# Designing a minibinder against a Chloroflexota ester cyclase

The surface the binder covers on this Chloroflexota ester cyclase combines a glycine-rich loop, a helix with polar and oily side chains, and aromatic residues from a second helix and nearby loops.

Target sequence: MGIEENKATVKRYIKEIMNDLNYSHSDELAHQGFFGMGGKITSMEEHEKLFRSQREKIPDLENRLVEMIAEGDKVVAISMVSGTDVGGYFSNPPTNKKINVKVIAVYTLTDGKIAKGEILSDLLTGYQQLGFYPPLPENK

Starting binder, 80 residues: MIAEMVRNLLKLSKKEQRQFIADASQDDDAFEKFLAEMVPDEPVKPGTLDYMEAHMVVNLMKSLDDEQYDQLLEGVLKAN

Folding the sequences together gives this model.
């Protein structure tokens, strides 16, 4: 028991919560106070408010799971996250340009539910795609 | 929010900017102090999307070398 069930929980979380914003089964997927990157989120209600706000800015946001690796109580999810900047991503003026960036999340599970998430997004590439940051110099 | 942060950072010397960003990454209290000083006109509350976005941008700024850092700030100002 453990890694296959933990992977199934993370897969459900990405589909139902992050993609569909369907919190009706959130008590099966995550502990209350599931903590995300850099935030003081103390409930799944707060989690929902945050990500519904994000969906207002990027209405067509999609988290496409590419790969999952699990060991012990951890699941690493590698995704491509895409969408159109309709509402002003990161409080910049809206660009109506599309982003498609890699996101790596490390989920820690207890009792088959997500207790913690540490997320790293390729934000610099996102800024480049939106036109706020020039391409990196060629590798020479 | 990010544009206000950048405008206020640019009132400082480069050395002060980099030090203030590094200090902001120490813990939640340091980060919230940074927000209060750099984003005073648009209060940023914990648990909000703005707070998460600000945290991600500050971490990006910290990770960049000077050339990348300057380019990022210039890009934000040009957009705003």
């Amino acid at each position: 028991m453990g890694i296959e069930e933990n992977k199934a929980t993370v897969k459900r979380y990405i589909k139902e919560i992050m993609n569909d914003l369907n919190y009706s089964h959130s008590d099966e997927l995550a502990h209350q106070g599931f903590f995300g990157m850099g935030g003081k989120i103390t409930s799944m209600e707060e989690h929902e408010k945050l990500f519904r706000s994000q969906r207002e800015k990027i209405p067509d946001l999609e988290n496409r799971l590419v790969e999952m690796i699990a060991e012990g109580d951890k699941v690493v999810a590698i995704s491509m996250v895409s969408g159109t900047d309709v509402g002003g991503y990161f409080s910049n003026p809206p660009t109506n340009k599309k982003i498609n960036v890699k996101v790596i999340a490390v989920y820690t599970l207890t009792d088959g539910k997500i207790a913690k998430g540490e997320i790293l997004s390729d934000l610099l590439t996102g800024y480049q795609q939106l036109g706020f940051y020039p391409p990196l110099p060629e590798n020479k | 929010m990010i544009a206000e942060m950048v405008r206020n950072l640019l009132k400082l010397s480069k050395k002060e900017q980099r030090q203030f960003i590094a200090d902001a990454s120490q813990d939640d209290d340091a980060f919230e102090k940074f927000l209060a000083e750099m984003v005073p006109d648009e209060p940023v509350k914990p648990g909000t999307l703005d707070y998460m976005e600000a945290h991600m941008v500050v971490n990006l700024m910290k990770s960049l070398d000077d050339e990348q850092y300057d380019q990022l700030l210039e890009g934000v100002l040009k957009a705003n």

Every structure and outcome here is computed, with nothing measured in a lab. Each mutant makes one change to the binder and is compared with the working design, the best one so far.

## 1. L64→N

Could L64→N weaken the interaction with the target?

Result: Yes, predicted binding falls sharply. Binder L64, in a loop, only grazes target L124, yet with asparagine the binder has no reliable placement. The leucine may support the binder's own fold.

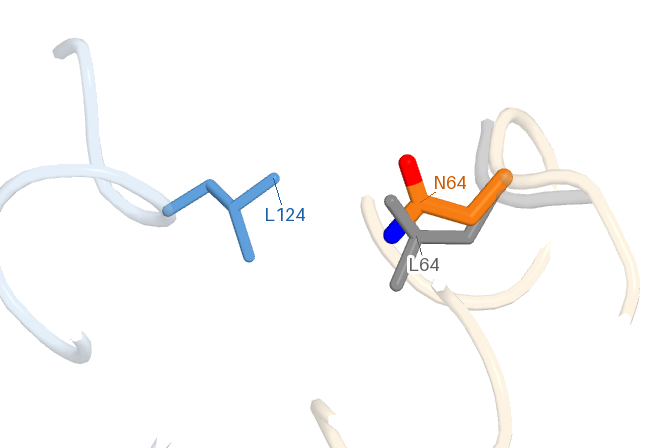
L64→N laid onto the earlier pose near target L124, with the old side chain gray, the new one orange and target residues blue. Here and below, any dashes link polar atoms that lie close in one sampled model; a bond that most other predictions lack is treated as absent in the text.

## 2. Q71→A

What's the likely effect of Q71→A?

Result: Likely no real change, so Q71 stays. This helix 5 glutamine hydrogen-bonds to target Y133. Alanine gives up the bond but rests against Y133 and P134, suggesting that nonpolar contact can substitute.

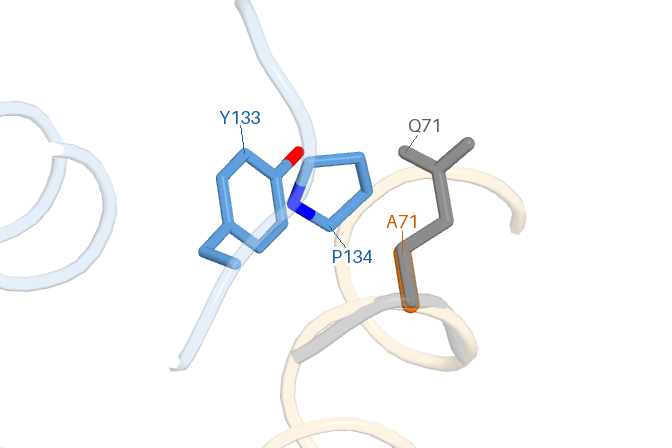
Q71→A with target Y133 and P134.

## 3. L60→V

Is L60→V a gain, a loss or a wash?

Result: A predicted loss. From helix 4, leucine reaches target L123 and L124, while valine reaches only L123. This oily patch seems to need the longer side chain.

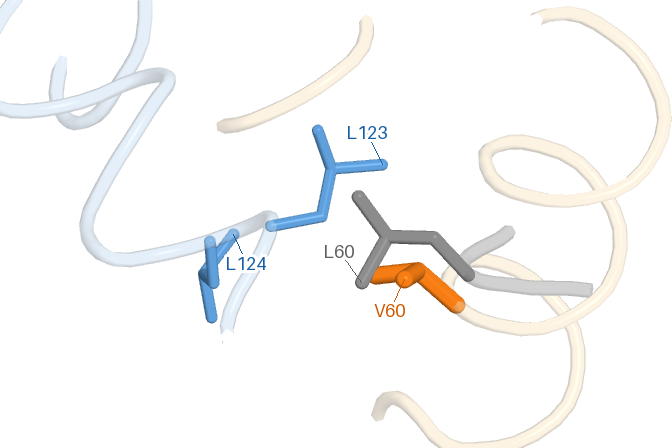
L60→V with target L123 and L124.

## 4. L49→N

How does L49→N stack up against the working design?

Result: Behind it in predicted binding. Binder L49, in helix 4, lies along target S53, Q54 and K57, whereas asparagine meets only L50. Those three residues are polar, but their carbon portions probably favor a hydrophobic partner.

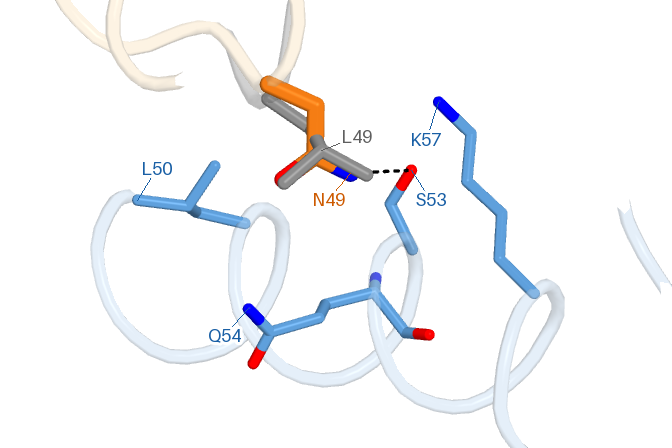
L49→N with target L50, S53, Q54 and K57.

## 5. L72→D

Which direction does binding move with L72→D?

Result: Steeply downward, by prediction. Leucine in helix 5 sits against target Y127 and Y133, and with aspartate no dependable pose emerges. Burying a charge beside these rings is probably too costly.

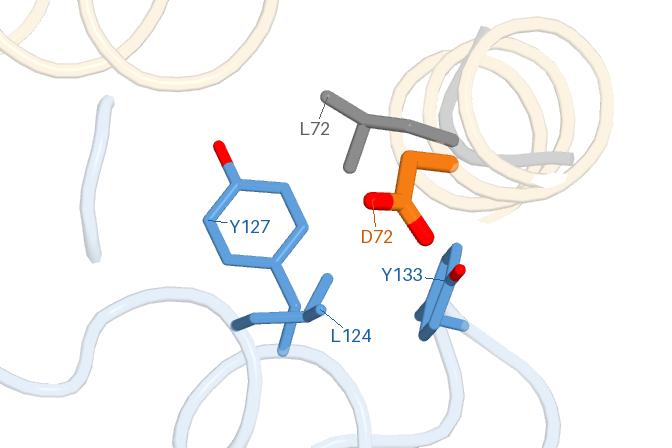
L72→D laid onto the earlier pose near target L124, Y127 and Y133.

## 6. E53→Q

Could E53→Q weaken the interaction?

Result: Yes, it likely weakens it greatly. Binder E53, in helix 4, forms a salt bridge with target K57 and touches F90. Glutamine instead hydrogen-bonds to the target's Y89 backbone, and the binder shifts, losing its V57 contact with target F90 and its N80 bond to target N92. The charge pair appears to anchor the pose.

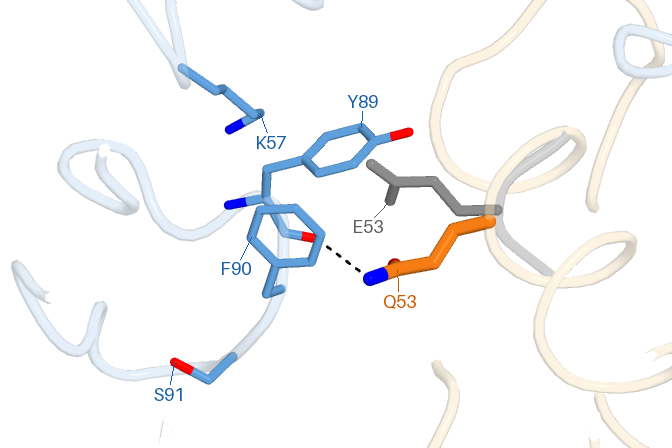
E53→Q with target K57, Y89, F90 and S91.

## 7. V76→Q

What's the likely effect of V76→Q?

Result: Likely a gain in binding, and Q76 joins the working design. Valine in helix 5 only brushes target N92, Y127 and F132. Glutamine hydrogen-bonds to N92, Y127 and the F90 backbone, so its longer reach and amide tip plausibly satisfy polar groups that valine cannot.

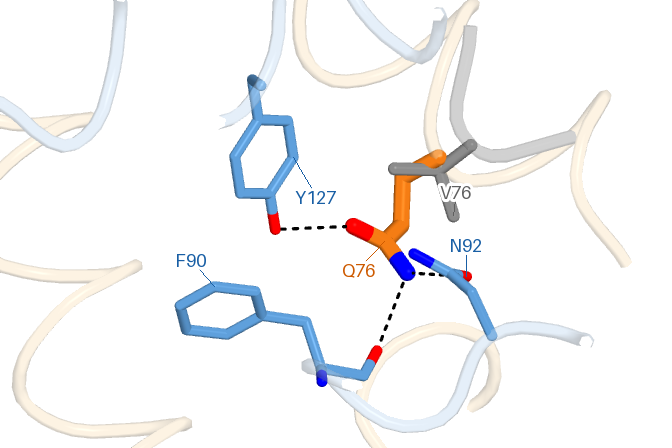
V76→Q with target F90, N92 and Y127.

## 8. Q71→L

Gain, loss or wash for Q71→L?

Result: A predicted wash, so Q71 remains. Leucine keeps glutamine's contact with target Y133 and P134 but cannot hydrogen-bond to Y133. As with alanine, the exchange looks even.

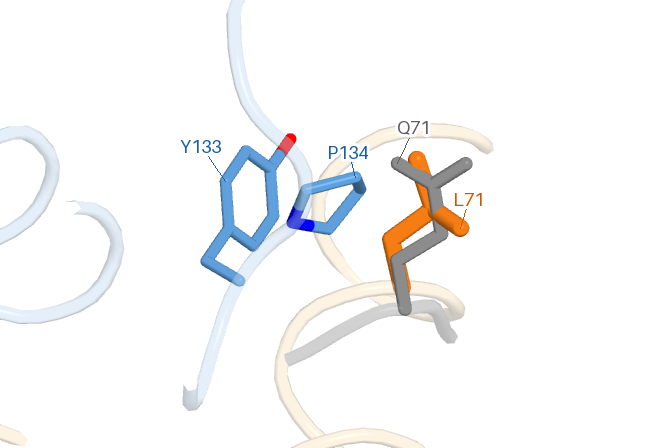
Q71→L with target Y133 and P134.

## 9. Q68→V

How does Q68→V compare with the working design?

Result: It is expected to fall behind. Binder Q68, in helix 5, skims target L124 and Y133, while valine meets L136. The contacts don't explain the loss, though valine's branching is generally less comfortable in a helix.

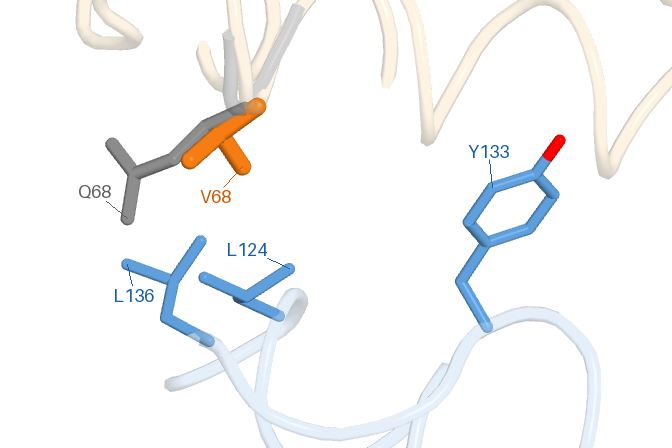
Q68→V with target L124, Y133 and L136.

## 10. Q76→A

Which way does binding move with Q76→A?

Result: Far downward in the prediction. Alanine loses the hydrogen bonds to target F90, N92 and Y127 and makes no lasting contact in their place. This supports the idea that glutamine's amide matters here.

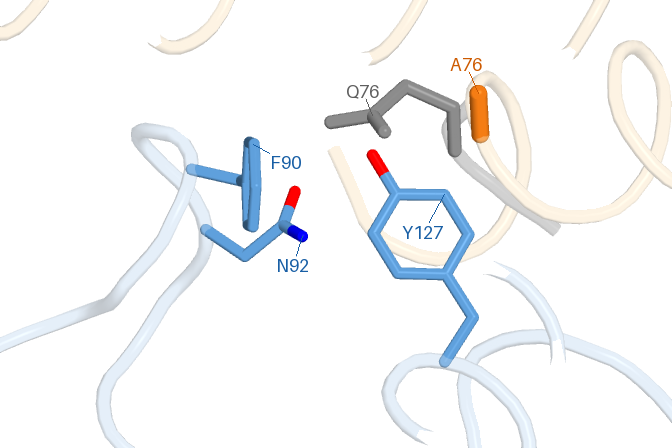
Q76→A with target F90, N92 and Y127.

## 11. G75→S

Could G75→S weaken the interaction?

Result: Yes, it likely does. Binder G75, in helix 5, is in faint contact with target F132. Serine adds a hydrogen bond to that residue's backbone, but perhaps even a small side chain crowds this spot.

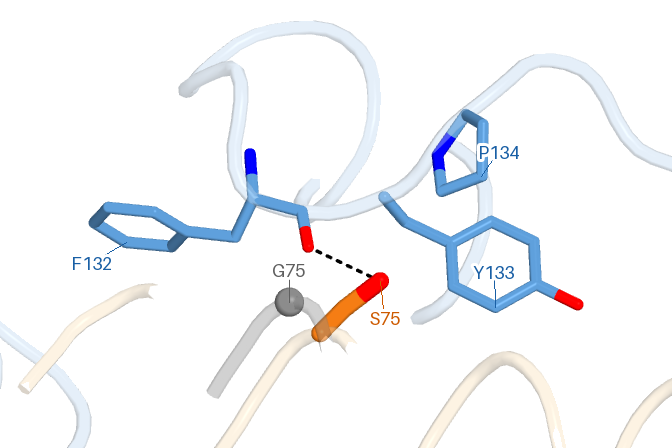
G75→S with target F132, Y133 and P134.

## 12. G75→W

What's the likely effect of G75→W?

Result: Likely a loss. Tryptophan spreads across target G131, F132, Y133 and P134, far beyond glycine's reach, while binder Q76 loses its bond to the target's F90 backbone. Together with serine, this suggests that close approach matters more here than added contact.

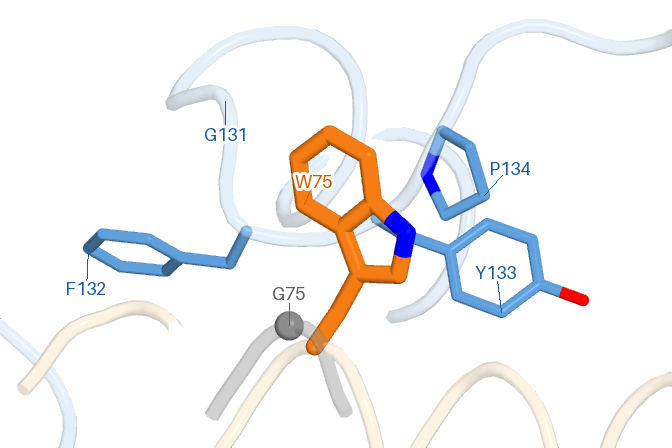
G75→W with target G131, F132, Y133 and P134.

## 13. Y51→S

Is Y51→S a gain, a loss or a wash?

Result: A large predicted loss. The helix 4 tyrosine lies over target G38 and G39, and with serine the binder cannot be placed with confidence. Glycines leave the backbone exposed, which probably suits a broad, flat ring.

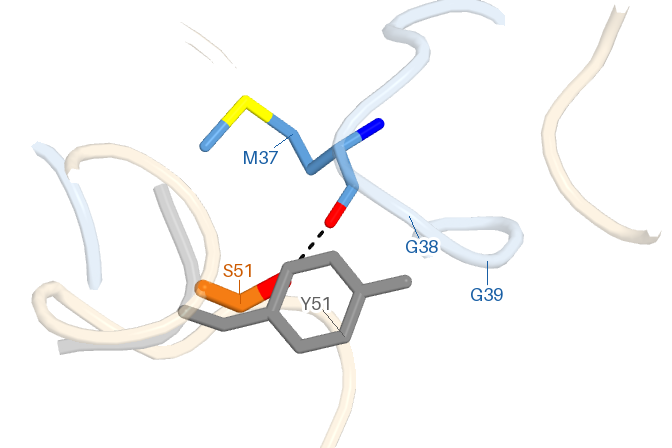
Y51→S with target M37, G38 and G39.

## 14. V57→S

How does V57→S stack up against the working design?

Result: Roughly level in predicted binding, so V57 stays. Valine in helix 4 leans on target F90, whereas serine hydrogen-bonds to target Y127. Binder Q76 meanwhile loses its bonds to Y127 and the F90 backbone, so gains and losses may cancel.

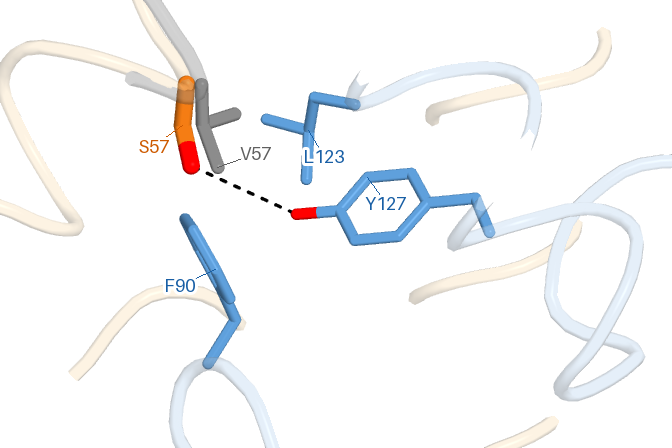
V57→S with target F90, L123 and Y127.

## 15. L72→F

Which direction does binding move with L72→F?

Result: Upward, by prediction, and F72 is carried forward. Phenylalanine meets the same target tyrosines as leucine, Y127 and Y133, and binder L60 now also reaches Y127, although some helix 4 contacts drop away. A larger aromatic group probably fills this site better, consistent with its intolerance of aspartate.

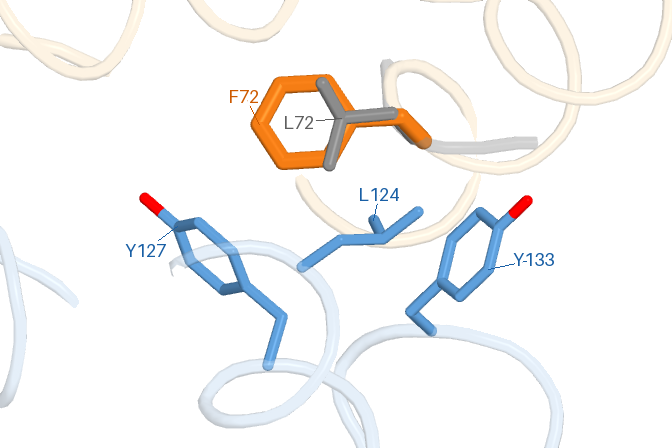
L72→F with target L124, Y127 and Y133.

## 16. Q71→L

With F72 in place, could Q71→L weaken the interaction?

Result: Unlikely; it is predicted to strengthen it, and L71 is kept. Again leucine drops the hydrogen bond to target Y133 while staying against Y133 and P134. The contacts don't show why a previously neutral change now helps, but neighboring F72 may make a nonpolar side chain more favorable.

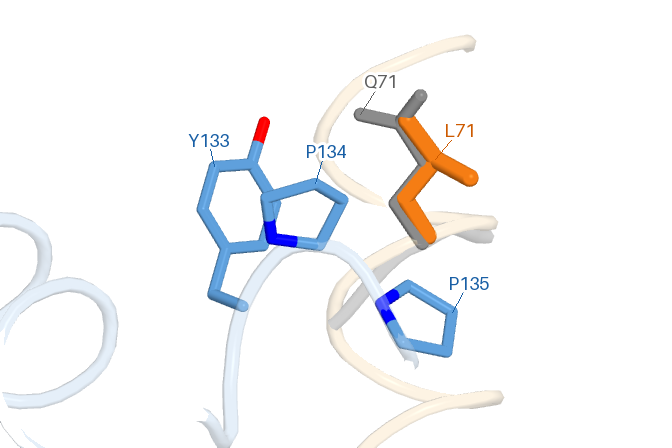
Q71→L with target Y133, P134 and P135.

## 17. Q68→A

What's the likely effect of Q68→A?

Result: Likely a loss. Glutamine lightly touches target L124 and Y133, and alanine only Y133. Alanine suits helices, so helix preference cannot explain both this loss and valine's. Glutamine's length or polarity may matter more than its slight contacts suggest.

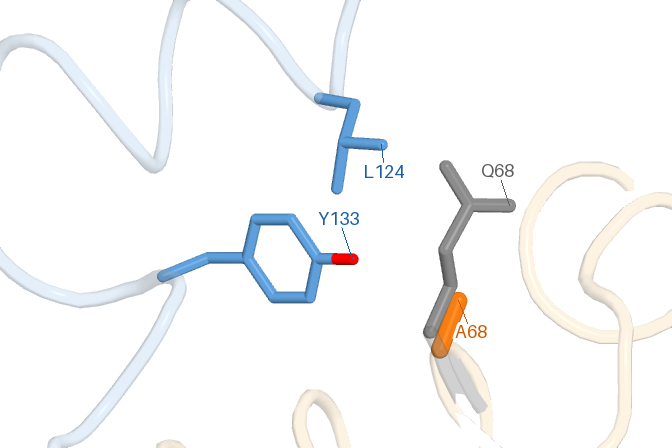
Q68→A with target L124 and Y133.

## 18. K78→P

Gain, loss or wash for K78→P?

Result: A predicted loss. Neither residue holds a contact with the target, but binder A79 leaves target F132 and binder N80 loses its bond to target N92. Proline probably distorts the end of helix 5.

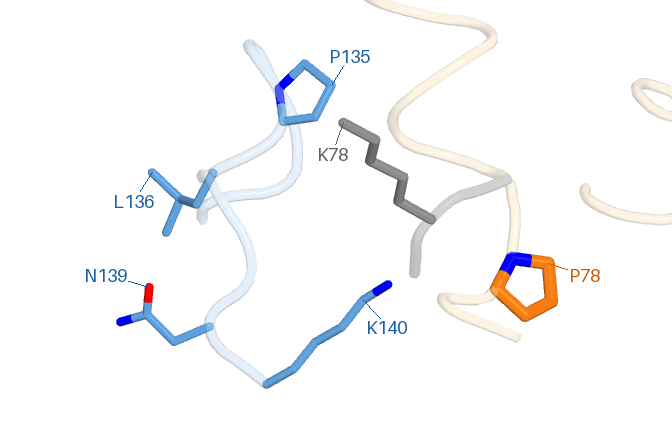
K78→P with target P135, L136, N139 and K140.

## 19. Q76→D

How does Q76→D compare with the working design?

Result: Far behind it in predicted binding. Glutamine at this stage hydrogen-bonds to target N92, which aspartate scarcely reaches, and binder L60 loses target Y127. Aspartate is shorter, charged and unable to donate a hydrogen bond, so polarity alone seems insufficient.

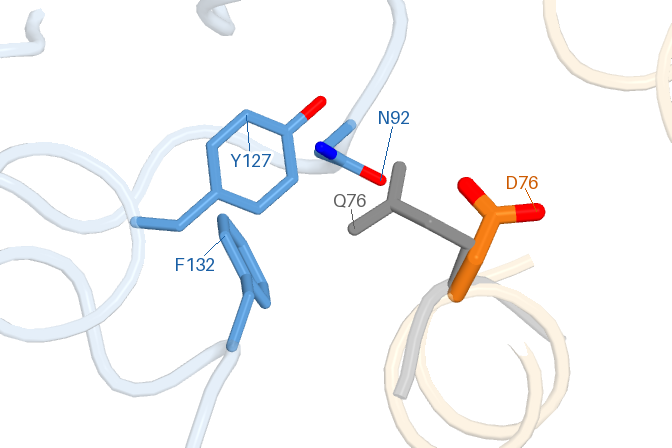
Q76→D with target N92, Y127 and F132.

## The final design

The best design carries Q71→L/L72→F/V76→Q. Its modelled interface is confident, and it is predicted to bind far better than the start.

Final binder: MIAEMVRNLLKLSKKEQRQFIADASQDDDAFEKFLAEMVPDEPVKPGTLDYMEAHMVVNLMKSLDDEQYDLFLEGQLKAN

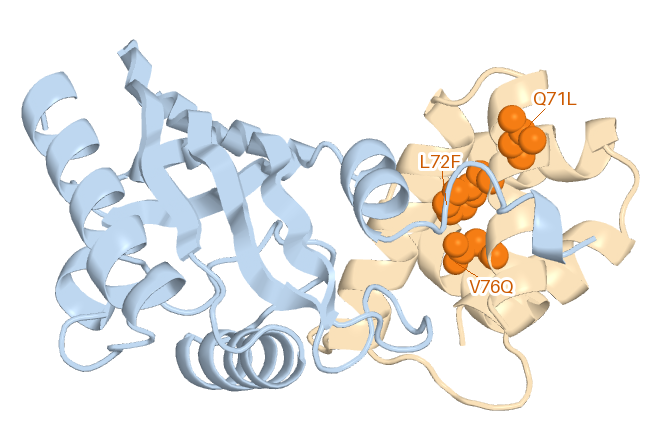
The final complex, with the target pale blue, the binder pale orange and side chains that differ from the start as orange spheres.

## What this target wants from a binder

On binder helix 4, the predictions favor leucine at 49 along the target's S53, Q54 and K57, tyrosine at 51 over its glycine loop, a negative charge at 53 facing its K57, and leucine at 60 against its L123 and L124. Position 57 accepts valine or serine.

On helix 5, they favor phenylalanine at 72 against target Y127 and Y133 and, alongside it, leucine at 71 against Y133 and P134. Position 76 does best with glutamine, whose long, neutral side chain bonds to target N92. Binder L64, Q68 and G75 are worth keeping despite their light contacts.

The predictions argue against aspartate at 72 or 76, neutralizing 53, shrinking 51, 60 or 76, asparagine at 49 or 64, adding a side chain at 75, and proline at 78.